# Fitting an antibody to a DUF1905 protein

How do we grip a surface where broad aromatic rings lie beside charged side chains and exposed backbone? The rings invite hydrophobic cover, but any polar group buried along the way needs a partner to replace its water. That is the problem posed by our target, a DUF1905 domain-containing protein from the Patescibacteria group. Every structure and binding outcome here is computed rather than measured.

Here is the target: MKVFAIHGKVWKYEGPAGWYFVYVDKKISEKLREEKSAKRVAWGYIQIRAKVGKTSWDTTVFPTKEGPYLLAIKASVRKKEGIDEGDTVRVACTLL

And here is our starting antibody Fv: VH: QVQLVQSGAEVKKPGASVKVSCKASGYTFTSYTMNWVRQAPGQGLEWMGLILTNNGQANYAQKLQGRVTMTTDTSTSTAYMELRSLRSDDTAVYYCARLGTSGTYDYWGQGTLVTVSS VL: DIQMTQSPSSLSASVGDRVTITCKASQNINRVLGWYQQKPGKAPKRLIYSASNLQSGVPSRFSGSGSGTEFTLTISNLQPEDFATYYCQQHSLLLSTFGQGTKLEIK

The predicted pose of the binder on its target:
């Protein structure tokens, strides 16, 4: 699986830097964990190219101990696409 | 041979800023987060923050939010940490460290002493 | 944030002794736990990763154990070069936390 989509609600992580996340669906997350072509860095982070609306950026999906991965949507993308906490987004993702 | 080589010691006055560099070699720079850790004289290790080297997104320790900026230059495989509005209690050795796949720091820079005194 | 509490904060021991240092996490961190040795004027050196895995080149007299919230570093047959400060560390998502350190001094 080299291409996948995220459809979910944006939430704000309570950490100091104001990170905004959307969950990767559990079934997709299970497939990602097994994906041999995934370029993994550090703590098992998976490098991807994400696209929401008209904006693409390189980023990382983060593993969680509960199972689903998290996708961070950085501030510049949120400004361009008018994304805020509570919005439902569709993000097209490609493994790098 | 993974290496992290930091810039030299600095002496600063309160209110000034400092920017410490960390040049990486021997691995693919964009494949690992870079972290900054400081240690005041006689004190323990204090995590300052991290930066995703593939996209420049950073997360900082709450205590330092608003005073610290972490950046990278991927063309030179170099990470930077800038601390602003320096106070005497910012006197410390500043380390860069690479977060390994286990979630632990496998390589450390040699450290940069920053002294803040009037 | 996840707090990491080391005990003891300092410890006196003799060459040949067996010592145990404990690290407690305020939340479950699974096995994402490192142990580091630091000597004066030097950067920390990783001893243990993933709670119990010995870093290459580290003597087998060092061992780590634990998962979840409680972890131990054990040094058997203490040698002169083992007198140093020891730190535990966790990483969770976007944040790392170090224990406050344990200074191991010669008796």
């Amino acid at each position: 699986m080299k291409v996948f989509a995220i459809h979910g609600k944006v939430w704000k992580y309570e950490g100091p830097a104001g990170w905004y996340f959307v969950y990767v669906d559990k079934k997709i997350s299970e497939k990602l964990r097994e994906e041999k072509s995934a370029k993994r860095v550090a703590w098992g982070y998976i490098q991807i190219r994400a696209k929401v609306g008209k904006t693409s950026w390189d980023t990382t999906v983060f593993p969680t101990k509960e199972g689903p991965y998290l996708l961070a949507i950085k501030a510049s993308v949120r400004k361009k696409e008018g994304i805020d906490e509570g919005d439902t987004v569709r993000v097209a993702c490609t493994l790098l | 041979q993974v290496q992290l080589v930091q810039s030299g010691a600095e002496v600063k006055k309160p209110g000034a800023s400092v920017k410490v560099s960390c040049k990486a070699s021997g691995y693919t720079f964009t494949s690992y987060t870079m972290n900054w850790v400081r240690q005041a004289p006689g004190q323990g290790l204090e995590w300052m923050g991290l930066i995703l080297t593939n996209n420049g997104q950073a997360n900082y320790a709450q205590k330092l939010q608003g005073r610290v900026t972490m950046t990278t230059d991927t063309s030179t495989s170099t990470a930077y940490m800038e601390l602003r509005s320096l106070r005497s209690d910012d006197t410390a050795v500043y380390y860069c460290a690479r977060l390994g796949t286990s979630g632990t720091y496998d390589y450390w820079g040699q450290g940069t002493l920053v002294t803040v005194s009037s | 944030d996840i707090q990491m509490t080391q005990s003891p904060s300092s410890l006196s021991a003799s060459v040949g002794d067996r010592v145990t240092i404990t690290c407690k996490a305020s939340q479950n961190i699974n096995r994402v736990l490192g142990w580091y040795q630091q000597k004066p004027g030097k950067a920390p050196k990783r001893l243990i990763y993933s709670a119990s895995n010995l870093q290459s080149g580290v003597p087998s007299r060092f061992s780590g154990s634990g998962s979840g919230t409680e972890f131990t570093l054990t040094i058997s047959n203490l040698q002169p070069e083992d007198f140093a400060t020891y730190y535990c560390q966790q990483h969770s998502l976007l944040l790392s936390t170090f224990g406050q350190g344990t200074k191991l001094e010669i008796k």

H: and L: mark the antibody's heavy and light chains, and unprefixed residues belong to the target. Numbering is sequential along each chain.

At the start, L:Leu93 and L:Leu94 in CDR-L3 lie against Tyr13, Phe21 and Phe62, while H:Leu52, H:Gln57 and H:Asn59 in CDR-H2 gather around Trp19. L:Val32 meets Trp43, and H:Thr33 meets Tyr45.

## Candidate 1

We begin with H:Leu52Val + H:Gly100Ser + L:Asn28Gly, which is predicted to bind worse than the start. Originally, H:Leu52 rests on Trp19 and Phe62, H:Gly100 grazes Ala42 and Trp43, and the L:Asn28 backbone hydrogen-bonds to Lys65. Valine may be too short to reach both rings, but the candidate has no reliable pose to check.

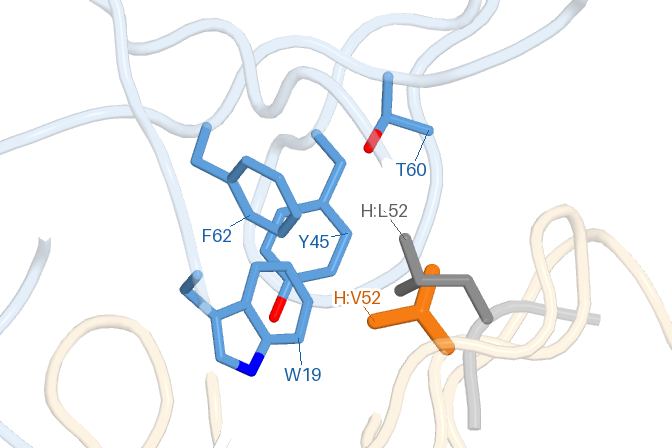
H:Leu52Val is shown by Trp19 and Phe62, with the old side chain gray, the new one orange and target residues blue. The close-ups each come from a single predicted structure, whose polar contacts are dashed; only those that persist from model to model count as bonds in the text.

## Candidate 2

H:Gln57Phe + L:His91Leu + L:Ser92Leu comes out behind the start in the prediction. H:Gln57 lies along Trp19 and Lys74, L:His91 touches Trp43 and hydrogen-bonds to Tyr45, and L:Ser92 skims Trp43. Leucine cannot make histidine's hydrogen bond, which is one possible cost, although the new arrangement is uncertain.

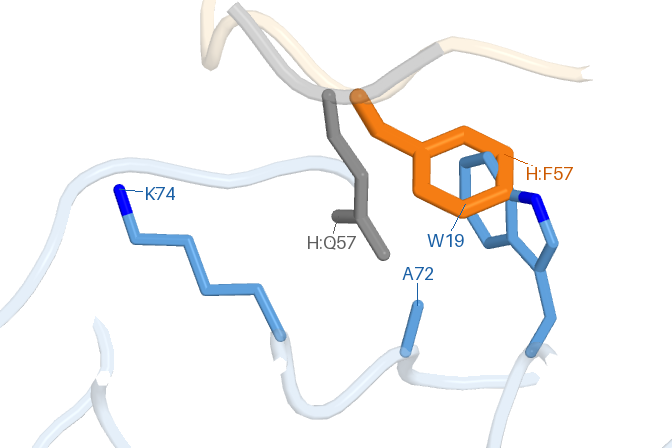
H:Gln57Phe is overlaid on the earlier pose beside Trp19, Ala72 and Lys74.

## Candidate 3

With H:Tyr32Glu + H:Asn55Asp + H:Thr101Tyr, predicted affinity is higher than at the start. H:Glu32 turns a glancing contact into a hydrogen bond with the Ala42 backbone. Where threonine simply touches Ala42, H:Tyr101 bonds to it backbone to backbone and lies against Arg40 and Gly44. H:Asp55, however, gives up hydrogen bonds to Asp58 and Thr59.

A closer fit to the loop around Ala42 plausibly outweighs that loss. We carry all three replacements forward.

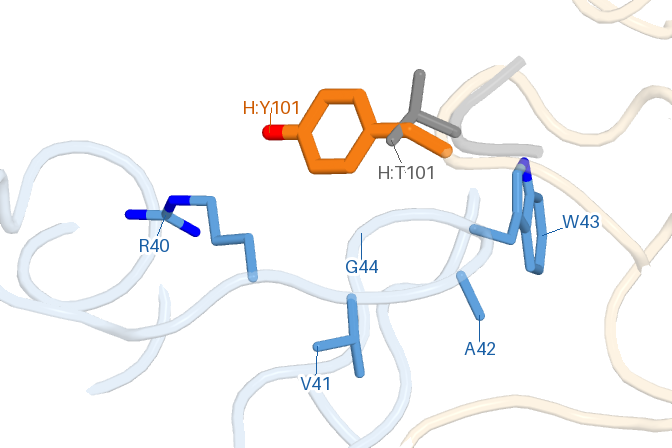
H:Thr101Tyr appears beside the target loop from Arg40 to Gly44.

## Candidate 4

H:Ser31Asn + H:Gly100Asp + H:Tyr101Ser leaves predicted binding about level with candidate 3, which we keep. H:Asn31 preserves contact with Val41, and H:Asp100 remains as peripheral as glycine. H:Ser101 loses the packing against Arg40 and Gly44 but retains the backbone bond to Ala42, suggesting that the ring is dispensable in this setting.

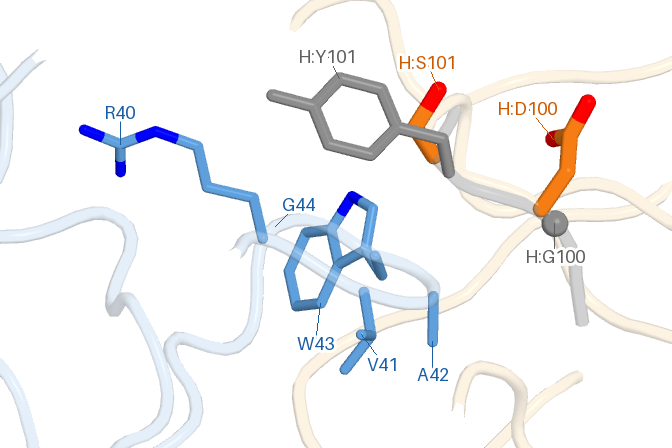
H:Tyr101Ser and H:Gly100Asp are drawn with target residues Arg40 through Gly44.

## Candidate 5

H:Leu52Asp + H:Tyr101Trp is expected to be a much weaker binder than candidate 3. No dependable pose emerges, so we reason from the old contacts. Aspartate would put a charge where leucine covers Trp19 and Phe62, and dehydrating a carboxylate is costly. Tryptophan might also crowd Arg40 and Gly44.

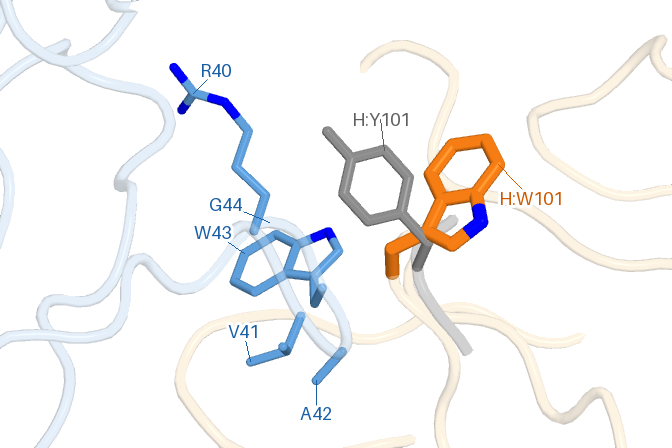
H:Tyr101Trp is superimposed on the earlier pose near Arg40, Trp43 and Gly44.

## Candidate 6

H:Thr33Ile + H:Asn54Ile is predicted to bind better than candidate 3. H:Ile33 keeps threonine's contact with Tyr45 and adds Ala42. H:Ile54 settles against Gln47, Asp58 and Thr59, where asparagine only brushes the surface. Extra nonpolar packing at either position could be responsible, and both enter the best design so far.

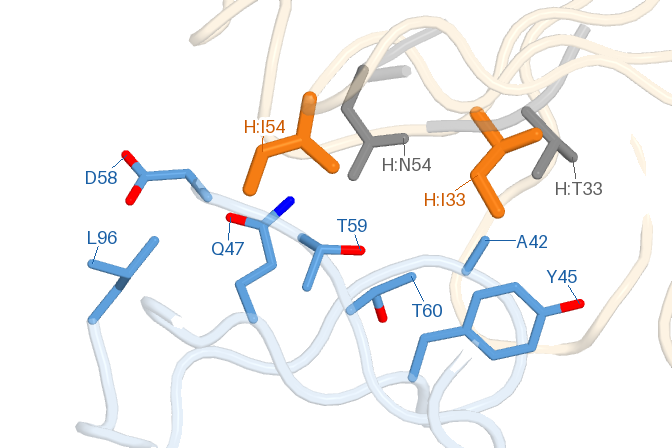
H:Asn54Ile and H:Thr33Ile are shown among Ala42, Tyr45, Gln47, Asp58 and Thr59.

## Candidate 7

For H:Gln57Glu + L:Ser92Met, predicted affinity is far lower than for candidate 6. You might expect glutamate to welcome Lys74, but the original glutamine also lies on Trp19, where a charge may fit poorly. Methionine could also crowd Trp43, which serine scarcely meets. Without a trustworthy pose, both ideas remain conjecture.

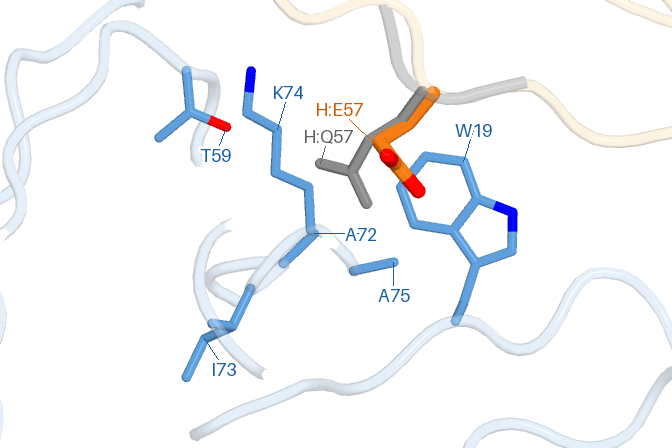
H:Gln57Glu is seen with Trp19, Ala72 and Lys74.

## Candidate 8

H:Leu52Val + L:Leu94Glu falls far behind candidate 6 in the prediction. Both leucines contact Trp19 and Phe62, and L:Leu94 also reaches Tyr13 and Phe21. Shortening one and charging the other probably undermines this hydrophobic cluster, though the complex cannot be placed with confidence.

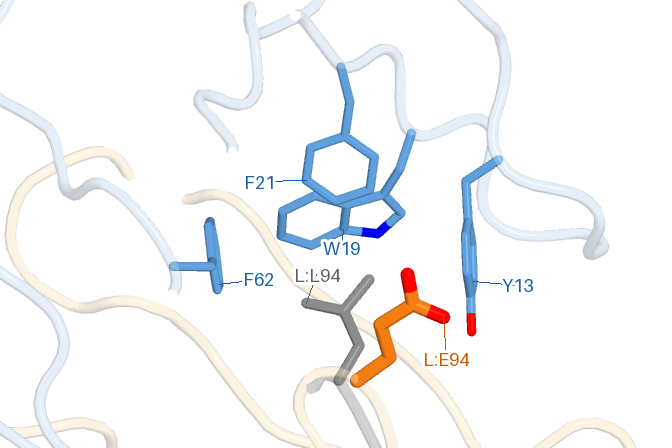
L:Leu94Glu is laid onto the earlier pose among Tyr13, Trp19, Phe21 and Phe62.

## Candidate 9

H:Ile54Ser + H:Gly103Met is predicted to strengthen binding greatly over candidate 6. H:Ser54 relinquishes isoleucine's packing and only skims the same surface. H:Met103 reaches Tyr45, whereas glycine just grazes Trp43. Methionine's flexible, polarizable side chain suits an aromatic ring, although we cannot separate the two replacements.

The neighbours shift too. H:Glu32 now hydrogen-bonds to Tyr45 instead of Ala42, H:Ile33 trades Ala42 for Phe62, and the backbone bond to Gln47 passes from H:Thr30 to H:Ser31. The gain may come from this wider reseating. This becomes the best design so far.

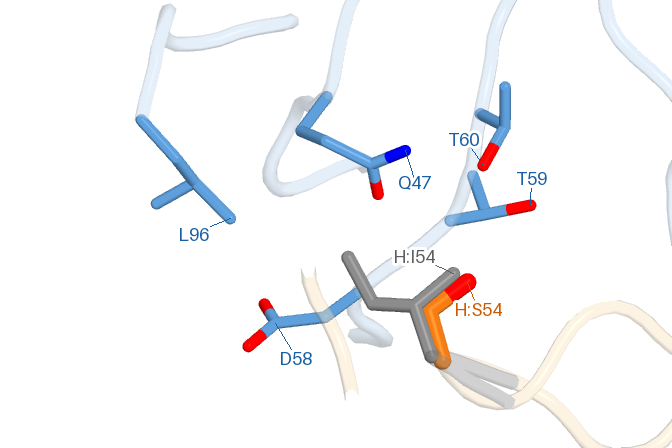
H:Ile54Ser is pictured near Gln47, Asp58, Thr59 and Thr60.

## Candidate 10

H:Thr30Leu + H:Met103Phe is predicted to bind much worse than candidate 9. H:Leu30, like threonine, hardly engages the target, while H:Phe103 meets Pro63 instead of Tyr45. Hydrogen bonds from H:Glu32 and H:Leu99 to Tyr45 disappear, as does that from H:Ser31 to Gln47. New bonds between H:Ser54 and Thr60 apparently cannot compensate.

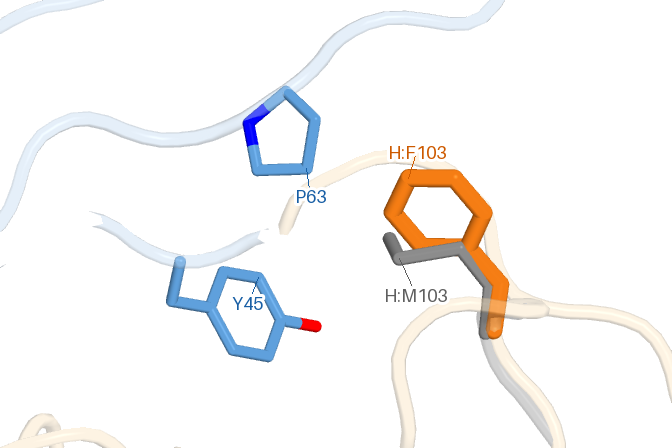
H:Met103Phe is shown by Tyr45 and Pro63, with the old binder laid onto the new pose.

## Candidate 11

With H:Gln57Met + H:Tyr101Leu, predicted affinity drops far below that of candidate 9. H:Met57 keeps Trp19 and Lys74 and adds Ala72, but H:Leu101 loses tyrosine's packing, which in candidate 9 involves Lys36 and Gly44. Hydrogen bonds from the antibody backbone to Gln47 and Tyr45 also go, as does the H:Ile33 contact with Phe62, suggesting a wider loosening.

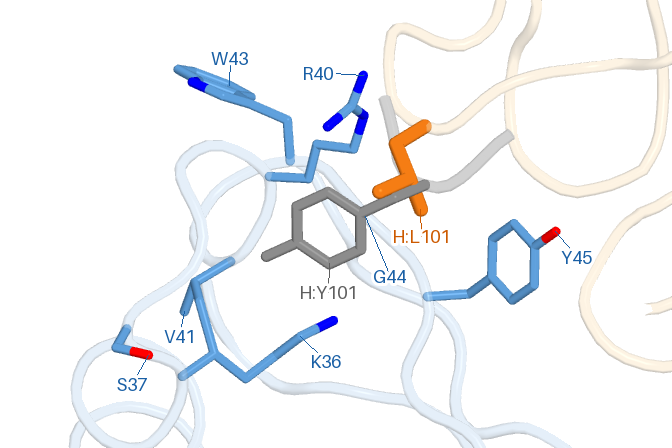
H:Tyr101Leu appears alongside Lys36, Trp43 and Gly44.

## Candidate 12

H:Glu32Met + H:Ala58Ser + L:Asn30Leu roughly ties in the prediction with candidate 9, which we retain. H:Met32 loses the hydrogen bond to Tyr45, but the H:Ile33 backbone gains one. H:Ser58 preserves the backbone bond to Trp19, and L:Leu30 keeps Trp43 while adding Lys65. Gains and losses seem to cancel.

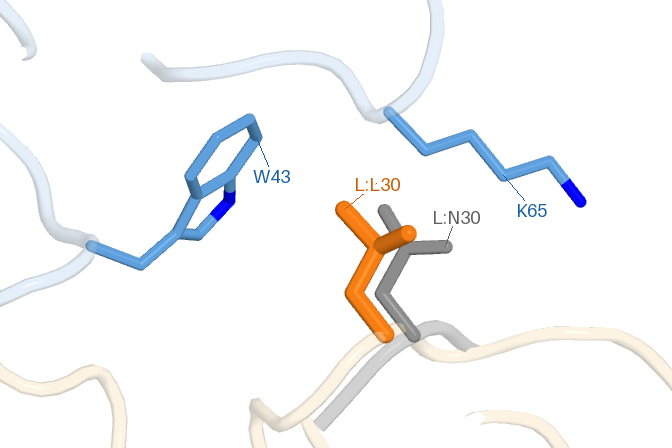
L:Asn30Leu is drawn with Trp43 and Lys65.

## Candidate 13

H:Glu32Tyr + H:Leu99Ile + L:Asn53Gln is expected to be a far weaker binder than candidate 9. Both heavy-chain positions lose their hydrogen bonds to Tyr45, although H:Ile99 rests against it. The H:Leu99 bond comes from the backbone, so isoleucine's branching may alter the loop's shape. L:Gln53 loses a faint contact with Arg40.

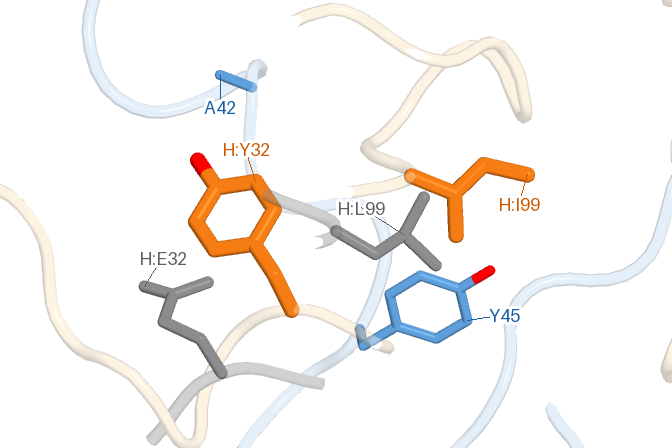
H:Glu32Tyr and H:Leu99Ile are seen near Ala42 and Tyr45.

## Candidate 14

H:Ser54Arg + H:Tyr101Met is predicted to weaken binding sharply relative to candidate 9. Locally, arginine looks attractive, replacing serine's light touch with a salt bridge to Asp58 and a hydrogen bond to Gln47. But H:Met101 leaves Lys36 and Gly44 for Ala42 and Trp43, and CDR-H1 loses its bonds to Gln47 and Tyr45 and its Phe62 contact. Those losses may outweigh the new ion pair.

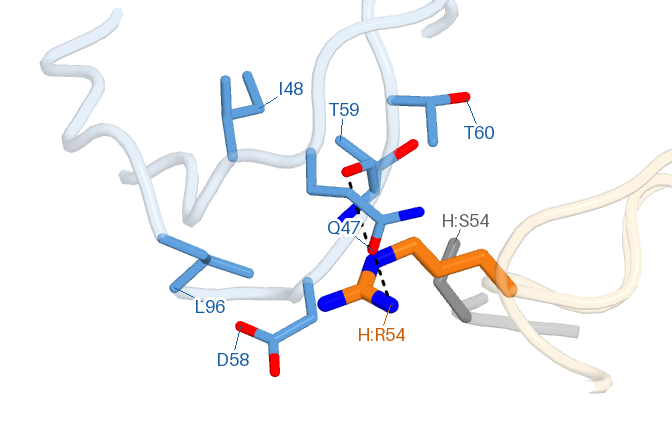
H:Ser54Arg is shown beside Gln47, Asp58 and Thr59.

## Candidate 15

The prediction puts H:Met103Leu + L:Asn53Tyr far behind candidate 9. H:Leu103 still meets Tyr45, and H:Ile33 and L:Asn30 lose Phe62 and Trp43, respectively. L:Tyr53 gives up only a marginal contact with Arg40. Branched leucine may fit differently from methionine, but the contacts do not fully explain so large a drop.

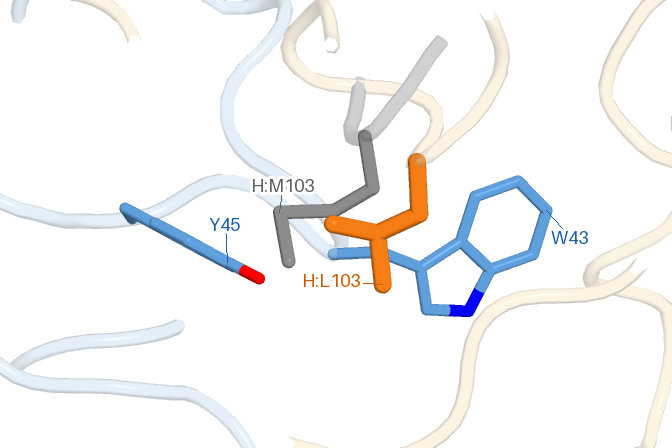
H:Met103Leu is pictured with Trp43 and Tyr45.

## Candidate 16

H:Ser54Asn + H:Tyr101Gln + L:Val32Asn has much lower predicted affinity than candidate 9. H:Asn54 gains hydrogen bonds to Thr59 and Thr60, while H:Gln101 exchanges Lys36 and Gly44 for Trp43. Polar L:Asn32 loses valine's hold on Trp43, and CDR-H1 again sheds contacts with Gln47, Tyr45 and Phe62. The added bonds seem a poor trade.

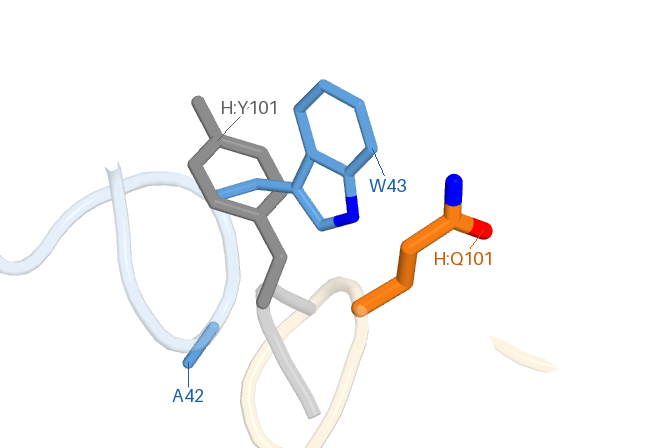
H:Tyr101Gln appears by Ala42 and Trp43, with the old binder overlaid on the new pose.

## Candidate 17

H:Ala58Asp + L:Tyr49Phe is predicted to bind far worse than candidate 9. The H:Ala58 backbone bonds to Trp19, whereas the framework residue L:Tyr49 has no lasting target contact. Since H:Ser58 appears tolerated, charge near Trp19 is a reasonable suspect. The pose is unresolved, however, and an indirect framework effect remains possible.

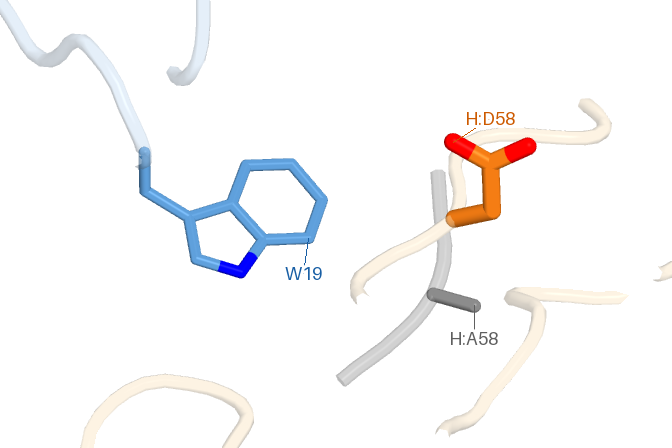
H:Ala58Asp is drawn next to Trp19.

## Candidate 18

With H:Leu99Glu + L:Asn53His + L:Leu94Ile, we expect a much weaker binder than candidate 9. H:Glu99 loses the backbone bond to Tyr45, and L:His53 the slight contact with Arg40. L:Ile94 keeps Tyr13, Trp19 and Phe62 but misses Phe21, hinting that shape matters here as well as hydrophobicity.

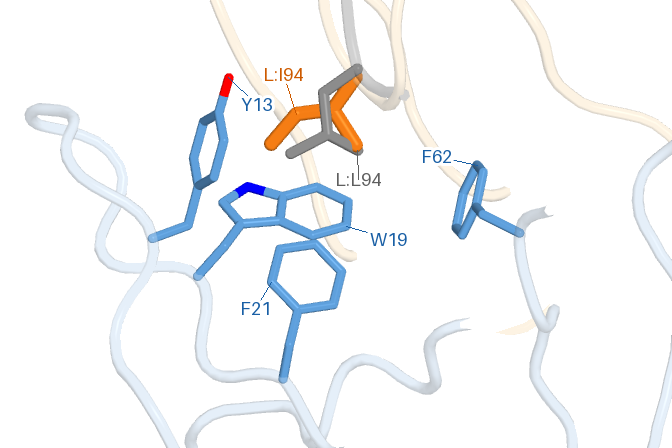
L:Leu94Ile is shown among Tyr13, Trp19, Phe21 and Phe62.

## What this target asks of a binder

The best design overall is candidate 9, which is predicted to bind far better than the start. It carries H:Tyr32Glu + H:Thr33Ile + H:Asn54Ser + H:Asn55Asp + H:Thr101Tyr + H:Gly103Met.

Here is its sequence: VH: QVQLVQSGAEVKKPGASVKVSCKASGYTFTSEIMNWVRQAPGQGLEWMGLILTSDGQANYAQKLQGRVTMTTDTSTSTAYMELRSLRSDDTAVYYCARLGYSMTYDYWGQGTLVTVSS VL: DIQMTQSPSSLSASVGDRVTITCKASQNINRVLGWYQQKPGKAPKRLIYSASNLQSGVPSRFSGSGSGTEFTLTISNLQPEDFATYYCQQHSLLLSTFGQGTKLEIK

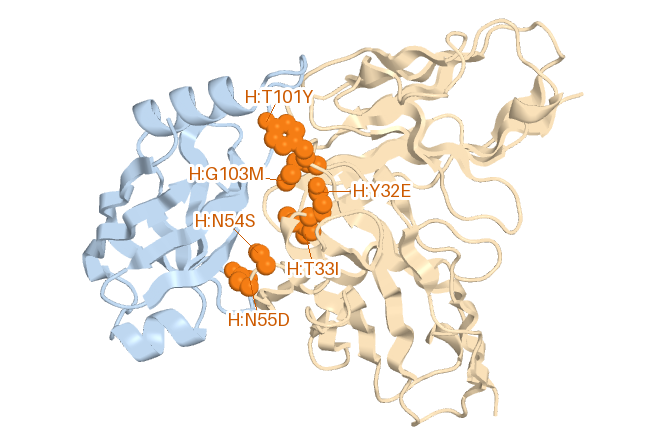
The final complex shows the target in pale blue and the antibody in pale orange, with side chains that differ from the start as orange spheres.

Because the replacements come in groups, lessons about single positions are inferences. The predictions favor keeping H:Leu52, L:Leu93 and L:Leu94 against the aromatic cluster, neutral H:Gln57 and a small residue at H:58 beside Trp19, and nonpolar L:Val32 on Trp43.

Around Tyr45, they favor hydrophobic H:Ile33 and flexible H:Met103, supported by hydrogen bonds from the H:Leu99 backbone and CDR-H1. Nearby, they favor small H:Ser54, with H:Asp55 against Thr59 and Lys74. H:Tyr101 suits the surface at Lys36 and Gly44, though serine appears tolerated in an earlier setting.

They disfavor combinations that put acids at H:52, H:57, H:58, H:99 or L:94, or a branched or aromatic side chain in place of H:Met103. Above all, they caution against gaining a hydrogen bond or salt bridge at one position while losing the shared fit around Tyr45, Gln47 and Phe62.